Nanobody mutations against a MORN repeat protein

The nanobody covered a surface of strands and adjoining loops on a MORN repeat protein from Microbacterium barkeri, where aromatic side chains lay among acidic ones. All structures here were predicted, and the binding outcomes were computed from them, not measured.

Target sequence: MSRPLPEQEALAVPDGVYYAVFDDQGEPGTPLSQRGIFTTWTFEGAAVDFGEFECTEERPLFERSGEIVGQSVRWNSYDGETPILTPHEDGSVGVEDMYDTFVLFPDGSPEADDVKARVAANPACAG

Starting nanobody: DVQLQASGGGSVQAGGSLRLSCVASQNIKFFFNIGWYRQVPGSQRERVALISDDDKDYAGSVEGRFTISRDNAKNSIYLQMNNLKPEDSAVYYCRAGGFRGYWGQGTQVTVSS

A model of the two together, with the target as the first chain:
Amino acid sequence: MSRPLPEQEALAVPDGVYYAVFDDQGEPGTPLSQRGIFTTWTFEGAAVDFGEFECTEERPLFERSGEIVGQSVRWNSYDGETPILTPHEDGSVGVEDMYDTFVLFPDGSPEADDVKARVAANPACAG
Amino acid sequence: DVQLQASGGGSVQAGGSLRLSCVASQNIKFFFNIGWYRQVPGSQRERVALISDDDKDYAGSVEGRFTISRDNAKNSIYLQMNNLKPEDSAVYYCRAGGFRGYWGQGTQVTVSS
Repeated sequence: MSRPLPEQEALAVPDGVYYAVFDDQGEPGTPLSQRGIFTTWTFEGAAVDFGEFECTEERPLFERSGEIVGQSVRWNSYDGETPILTPHEDGSVGVEDMYDTFVLFPDGSPEADDVKARVAANPACAG
Repeated sequence: DVQLQASGGGSVQAGGSLRLSCVASQNIKFFFNIGWYRQVPGSQRERVALISDDDKDYAGSVEGRFTISRDNAKNSIYLQMNNLKPEDSAVYYCRAGGFRGYWGQGTQVTVSS
């Protein structure tokens, strides 16, 4: 795991699609393992798009846009707790809020490829 | 780790009403997404209704007939379904959670013509 960047450099998140990886990612019974459900965060400047999908980006289960403000994301039509982002030297981004701690890995990384491979191999997604 | 329990399904004739309930094991006022989905065997899961704070969003096929609501004190999410049609027959699932969605077990709704 790469270490966090110094705080004064926080939130210079390169544009692109990132795949969320949770600490139980490969365990039986998880949404990814059972139904091929995956989550992406797409950054374009300060703009952020969150998406949860079943098997493919063409099957959204939930989507919401927001923007980076300071070290957090403010989501449209949502006044709950905002997540704190921690960019890492390896290009990944740590995400922390009240209920979840996980890591966003950029498209093209081994971790993002692993998510895609698990989705592609999932029997729930073959049909 | 959030657990959700959906209930309230059943059989009803077209034009009838049902109210689905989903009880969460944790406080739902902090959830990033809350919604109801449905699935007919052999088809993809369809988004039916979402609620975020006071904002509600519905699939076009159910707008005006279905109402999503929540009761934070009871950690519960509801779907009031009125003027039901045979095409509303499906297994209905509730979903809630932070940046990782948690799903309830489905509850079957069957609408006879």

Numbering runs sequentially along each chain, not by an antibody scheme. Mutated residues always belong to the binder. Each candidate was compared with the parent sequence, the best design up to that point.

Candidate 1. With F30->R and F32->W in CDR1, predicted binding was about unchanged. R30 gave up phenylalanine's contacts with target Y78 and M98, but hydrogen-bonded to the target Y99 backbone and formed a salt bridge with D100. W32 stayed against target F62, R64, W75 and Y78 while losing F50. Gains and losses may have cancelled.

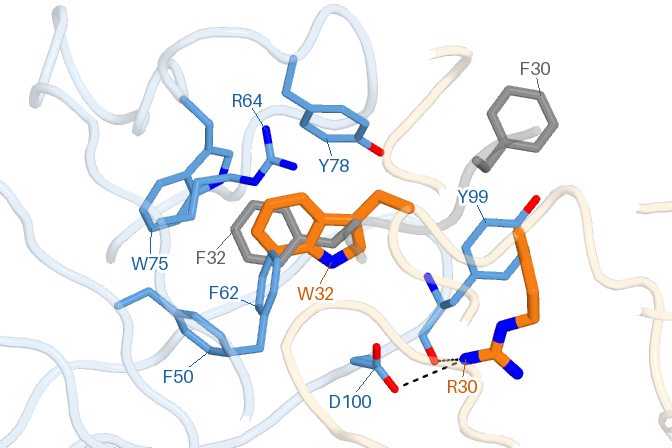
F30->R and F32->W near target F62, Y78, Y99 and D100, with old side chains gray, new ones orange and target residues blue. In every panel, a dashed line is a polar contact in that particular model; the discussion ignores those that don't recur across predictions.

Candidate 2. F99->W and R100->F in CDR3 made the modelled interaction much weaker, and the binder could not be placed reliably. F99 had nestled among target W41, F50, W75, P83, D97 and F102, while R100 had paired with D24. Crowding that largely aromatic pocket, removing the charge, or both could have been responsible.

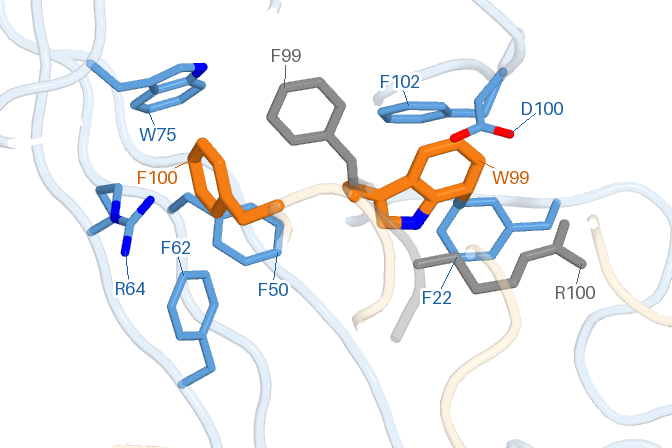
F99->W and R100->F with target F22, F50, W75 and F102.

Candidate 3. F32->W alone left the modelled interaction about as strong as before. Phenylalanine had touched target F50, F62, R64, W75 and Y78; tryptophan kept only F62 and R64. Binder D53 also lost its hydrogen bond to the target D79 backbone. The contacts did not explain why these losses cost so little.

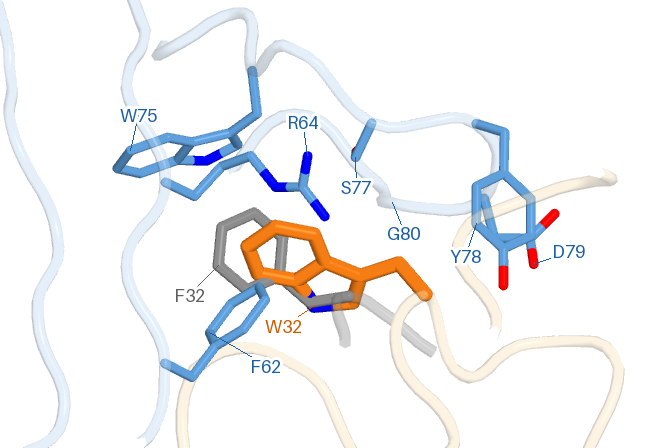
F32->W beside target F62, R64, W75 and Y78.

Candidate 4. The combination of F30->W, F31->R and F99->I was predicted to bind far more weakly, with no dependable pose. F30 had rested on target M98 and Y99, and F31 had only grazed Y78. Replacing the pocket's flat ring with branched isoleucine was a plausible cause, though it was not isolated.

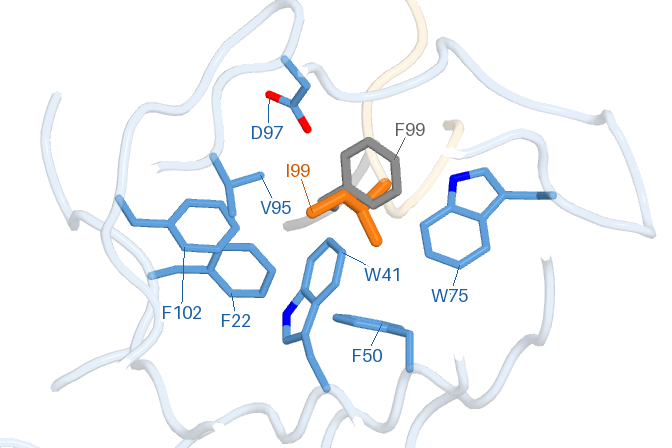
F99->I among target W41, F50, W75 and F102.

Candidate 5. F30->Y made no appreciable difference to predicted binding. Tyrosine preserved the packing on target M98 and Y99 but dropped the backbone hydrogen bond to Y78. Elsewhere, binder Q39 and Y102 gained hydrogen bonds to target R35 and D100, respectively, without net benefit.

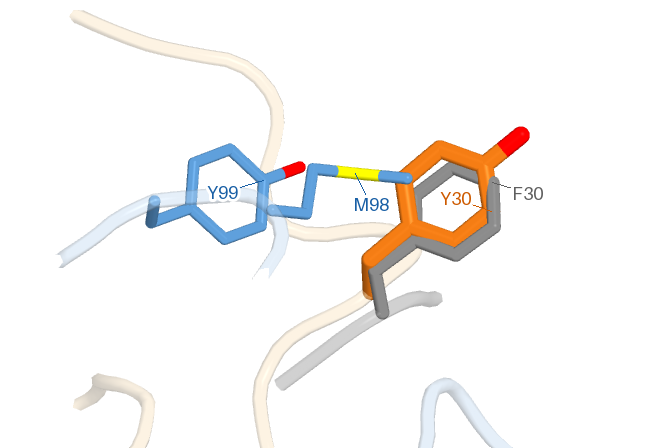
F30->Y next to target M98 and Y99.

Candidate 6. When F30->W was paired with D53->H in CDR2, the modelled interaction got much weaker and the pose became uncertain. D53 had hydrogen-bonded to the backbone of target D79 despite their like charges. Histidine removed that repulsion, but losing the bond or adding bulk at binder position 30 may have mattered more.

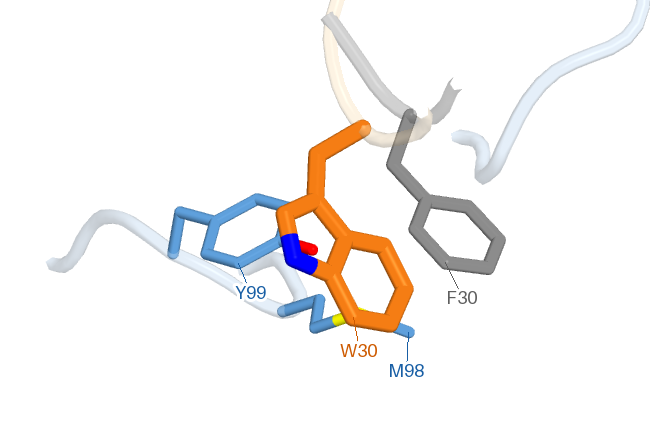
F30->W laid onto the earlier design's pose, with target M98 and Y99.

Candidate 7. F32->P, R100->V and G101->T together weakened predicted binding sharply, leaving no trustworthy complex. They removed F32's broad ring contact, R100's salt bridge to target D24, and a flexible glycine close to target P31 and E52. Any of these could have disturbed the loops' fit.

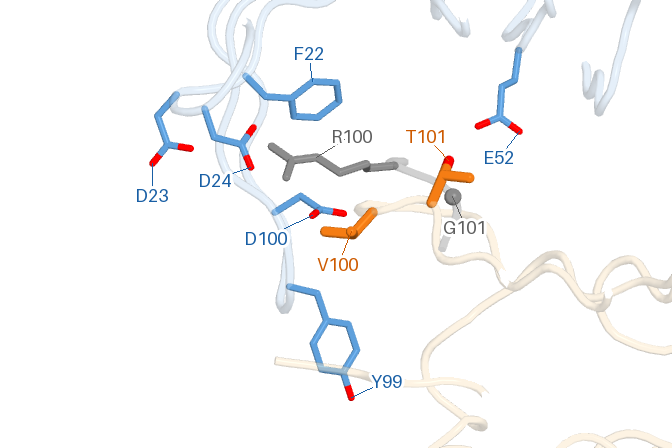
R100->V and G101->T laid onto the earlier design's pose, near target F22, D24 and E52.

Candidate 8. Carrying R95->K and Y102->T in CDR3, this candidate was predicted to bind much more weakly and had no reliable placement. R95 had formed a salt bridge with target E52, whereas Y102 had only brushed D100. Lysine kept the charge but perhaps lacked arginine's reach and hydrogen-bonding geometry. The threonine may also have contributed.

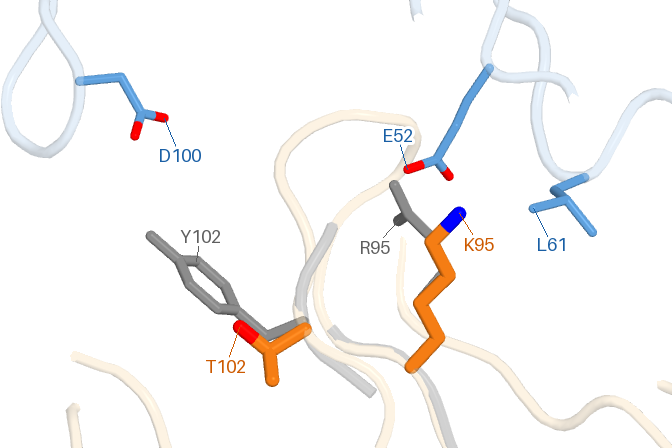
R95->K and Y102->T laid onto the earlier design's pose, with target E52, L61 and D100.

Candidate 9. F99->P weakened the modelled interaction, and no convincing pose emerged. This single mutation showed that position 99 mattered in its own right. Proline probably could not fill the space between target W41, F50, W75 and F102, and it would also restrict the CDR3 backbone.

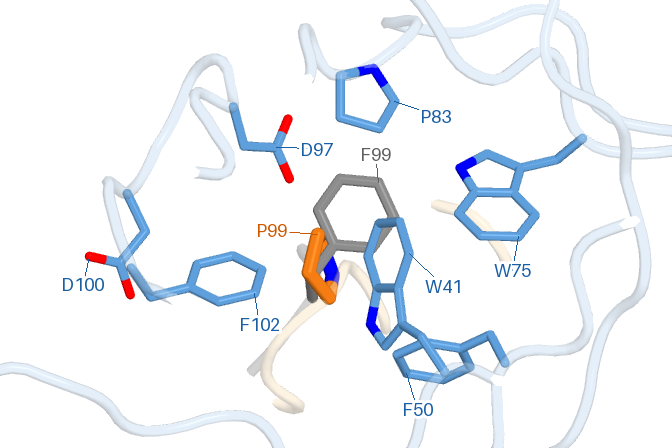
F99->P with target W41, F50, W75 and F102.

Candidate 10. The F31->L variant was predicted to bind more weakly. Leucine gained packing on target Y99, but neighbouring binder F32 lost target F50, F62 and W75. Although F31 had hardly met the target, its ring may have helped shape CDR1.

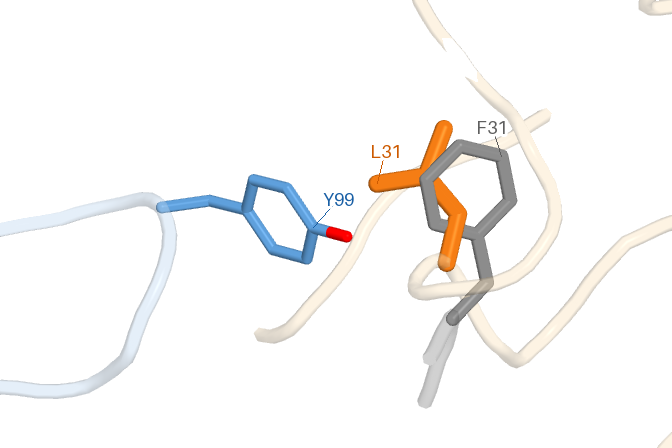
F31->L beside target Y99.

Candidate 11. With G98->R, F99->L and R100->D, the modelled interaction got far weaker and the binder's position was unresolved. G98 had made only marginal contact with target D100. Leucine removed the pocket's ring, and aspartate reversed the charge that had paired with target D24. Both were plausible liabilities, but the effects could not be separated here.

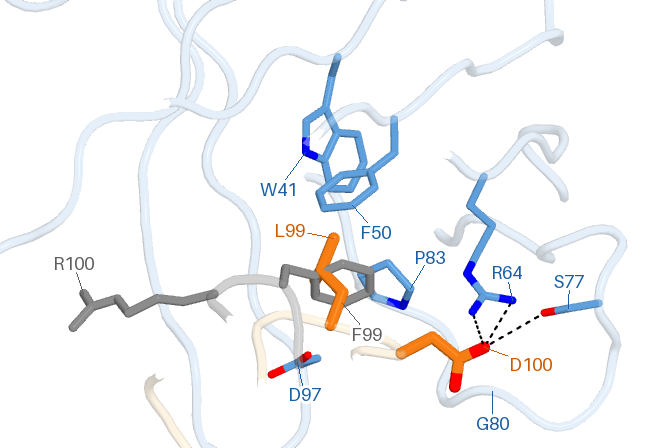
F99->L and R100->D with target W41, F50, P83 and D97.

Candidate 12. G98->R alone was predicted to bind more tightly and became the parent sequence. Where glycine had offered almost nothing, arginine formed a salt bridge with target D97, hydrogen-bonded to Y78 and the E81 backbone, and lay against M98 and Y99. The pose shifted, bringing binder V2 onto target Y99 and drawing binder D53 away from target D79. A long cation apparently suited this acidic, aromatic patch, which pointed to the other mutations as the trouble in candidate 11.

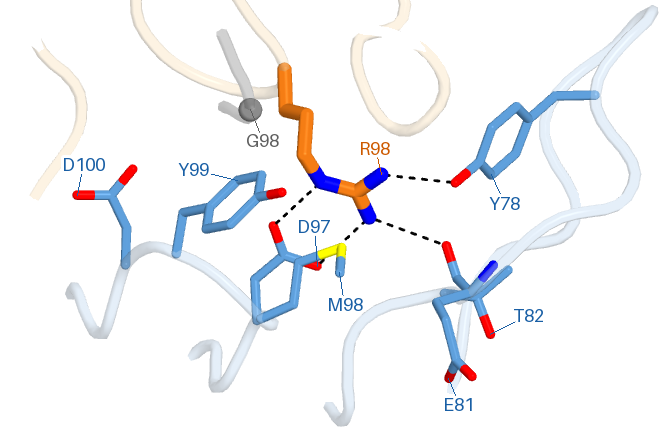
G98->R among target Y78, E81, D97, M98 and Y99.

Candidate 13. D57->S in CDR2 and F99->Y strengthened the modelled interaction, and both were carried forward. Tyrosine retained phenylalanine's pocket contacts and added a hydrogen bond to target W75. Framework R47 gained a salt bridge with target E54, and framework R45 a backbone hydrogen bond to target R35. Position 57 made no steady contact before or after, so tyrosine seemed the likelier contributor, although removing a negative charge near an acidic target could also have helped.

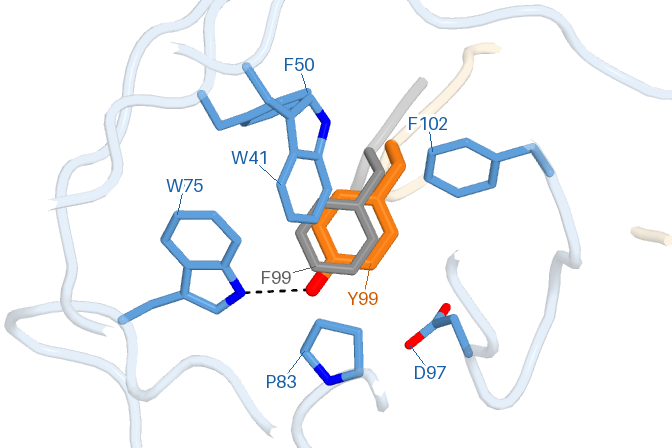
F99->Y surrounded by target W41, F50, W75, P83, D97 and F102.

Candidate 14. After Y99->W, the binder was predicted to bind more weakly. Tryptophan remained in the pocket but lost target P83 and exchanged the hydrogen bond to W75 for one to D97. The pocket appeared to suit a six-membered aromatic ring better than the larger indole.

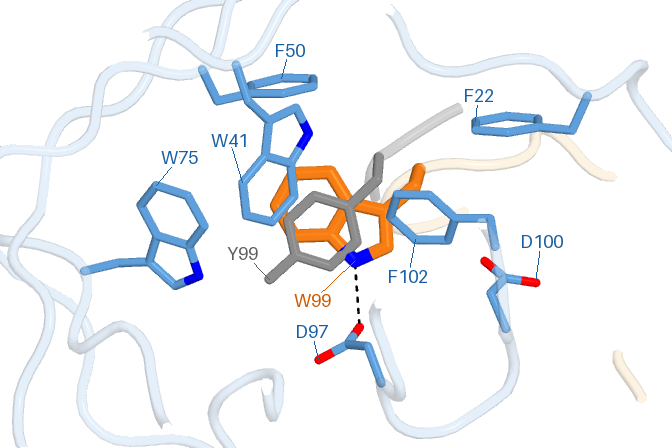
Y99->W with target W41, F50, W75, D97 and F102.

Candidate 15. N33->T in CDR1 gave a weaker modelled interaction. In the parent sequence, asparagine had hydrogen-bonded to target E52; threonine instead leaned on F62. Binder R100 regained its salt bridge with target D24, but in these surroundings that apparently did not offset the change.

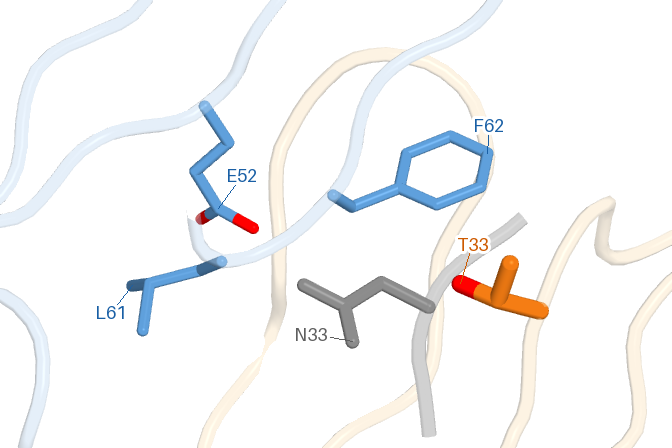
N33->T near target E52, L61 and F62.

Candidate 16. N33->T combined with S52->A in CDR2 and G97->A in CDR3 was predicted to bind more tightly, making this the parent sequence. T33 now both hydrogen-bonded to target E52 and packed on F62. A52 touched target F62 more lightly than serine had, and A97 just reached target E52. Binder W103 gained target P31 and binder R100 paired with target D24, while R98 lost its bond to the target E81 backbone. One or both alanines may have let threonine settle differently, but neither was tested alone.

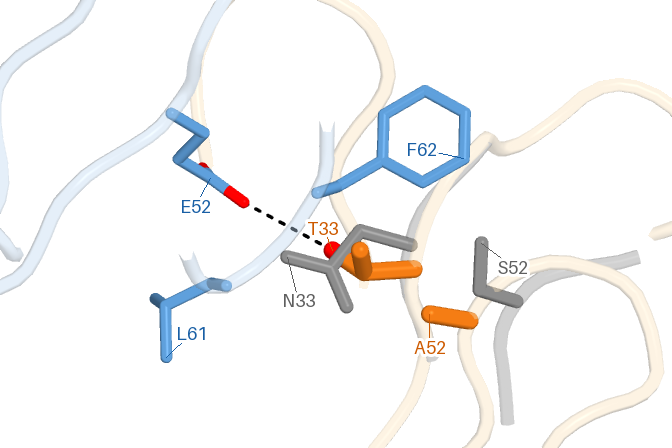
N33->T and S52->A with target E52, L61 and F62.

Candidate 17. Predicted binding held roughly steady with F30->K. Lysine kept the backbone hydrogen bond to target Y78 and traded packing on G80 for a salt bridge with E81. Like arginine and tyrosine earlier, it suggested that this position accepted varied side chains without rewarding them.

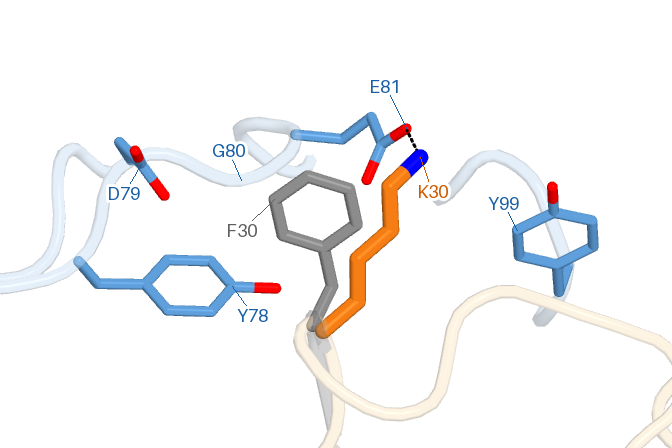
F30->K beside target Y78, G80 and E81.

Candidate 18. F32->Y left the modelled interaction essentially level. The ring still met target F50, F62, R64 and Y78 but lost W75, and its hydroxyl found no hydrogen-bond partner on the target. Binder F30 moved from target Y78 and G80 to Y99, a rearrangement with no evident advantage.

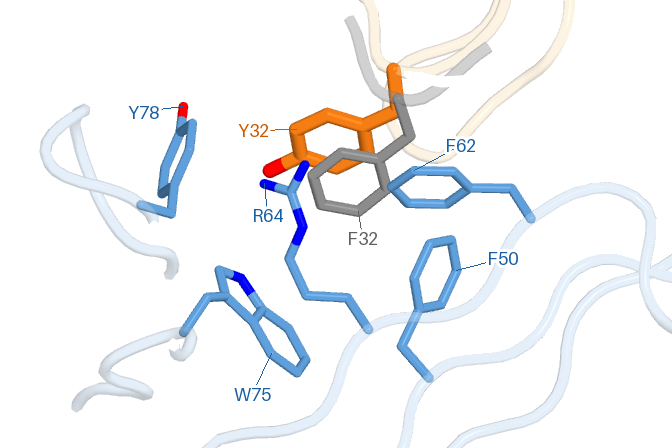
F32->Y among target F50, F62, R64, W75 and Y78.

Candidate 19. F30->K with D55->R in CDR2 was predicted to bind about as tightly as the parent sequence. K30 kept only the backbone hydrogen bond to target Y78, and position 55 made no lasting contact with either charge. Binder Y99 gained target F22, while binder T33 lost its bond to target E52, so that bond alone was unlikely to explain candidate 16.

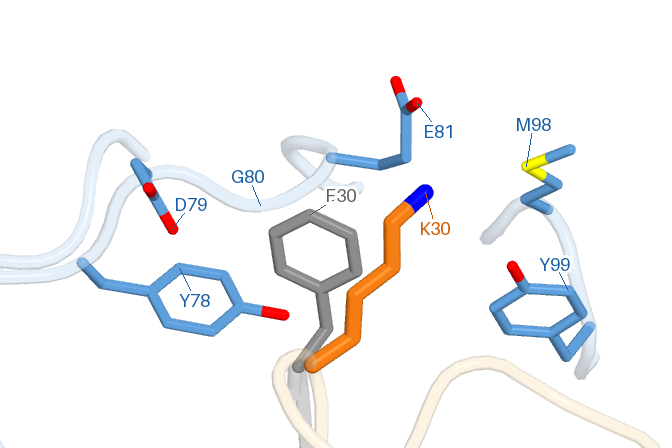
F30->K near target Y78, D79, G80 and E81.

Candidate 16 was the best design overall. It carried N33->T, S52->A, D57->S, G97->A, G98->R and F99->Y, had a confidently modelled interface, and was predicted to bind far more tightly than the starting nanobody.

Final nanobody: DVQLQASGGGSVQAGGSLRLSCVASQNIKFFFTIGWYRQVPGSQRERVALIADDDKSYAGSVEGRFTISRDNAKNSIYLQMNNLKPEDSAVYYCRAARYRGYWGQGTQVTVSS

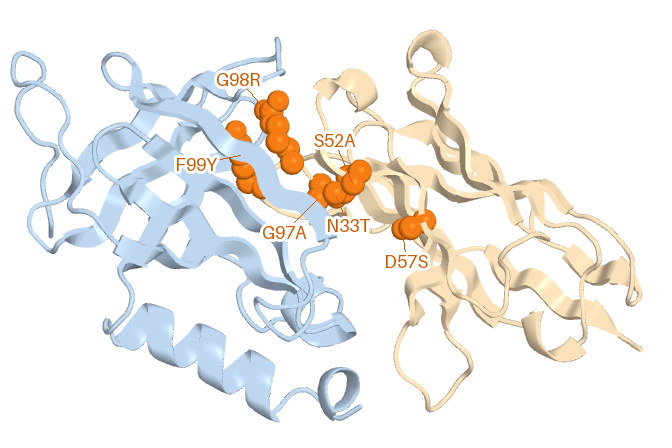
The whole final complex, with the target pale blue, the binder pale orange and side chains that differ from the start as orange spheres.

The predictions favored an aromatic anchor flanked by arginines in CDR3. Binder position 99 did best as tyrosine, filling the pocket of target W41, F50, W75, P83 and F102 and hydrogen-bonding to W75. Binder R98 paired with target D97, R95 with E52, and R100 with D23, D24 and D100. Of these arginines, only R98 was tested in isolation.

In CDR1, the models favored keeping F31 and an aromatic ring at position 32 against target F62 and R64. T33 was favored only in the company of A52 and A97. Framework R45, R47 and W103 extended the interface to target R35, E54 and P31, respectively, though they were never varied. Binder position 30 tolerated phenylalanine, tyrosine, arginine or lysine.

The predictions argued against proline or tryptophan at binder position 99 and leucine at 31. Aliphatic residues at 99, tryptophan at 30 and replacements of R95 or R100 also looked risky, though they appeared only in combinations. Added positive charge was favored at position 98, within reach of target D97, and brought no predicted gain at 30 or 55.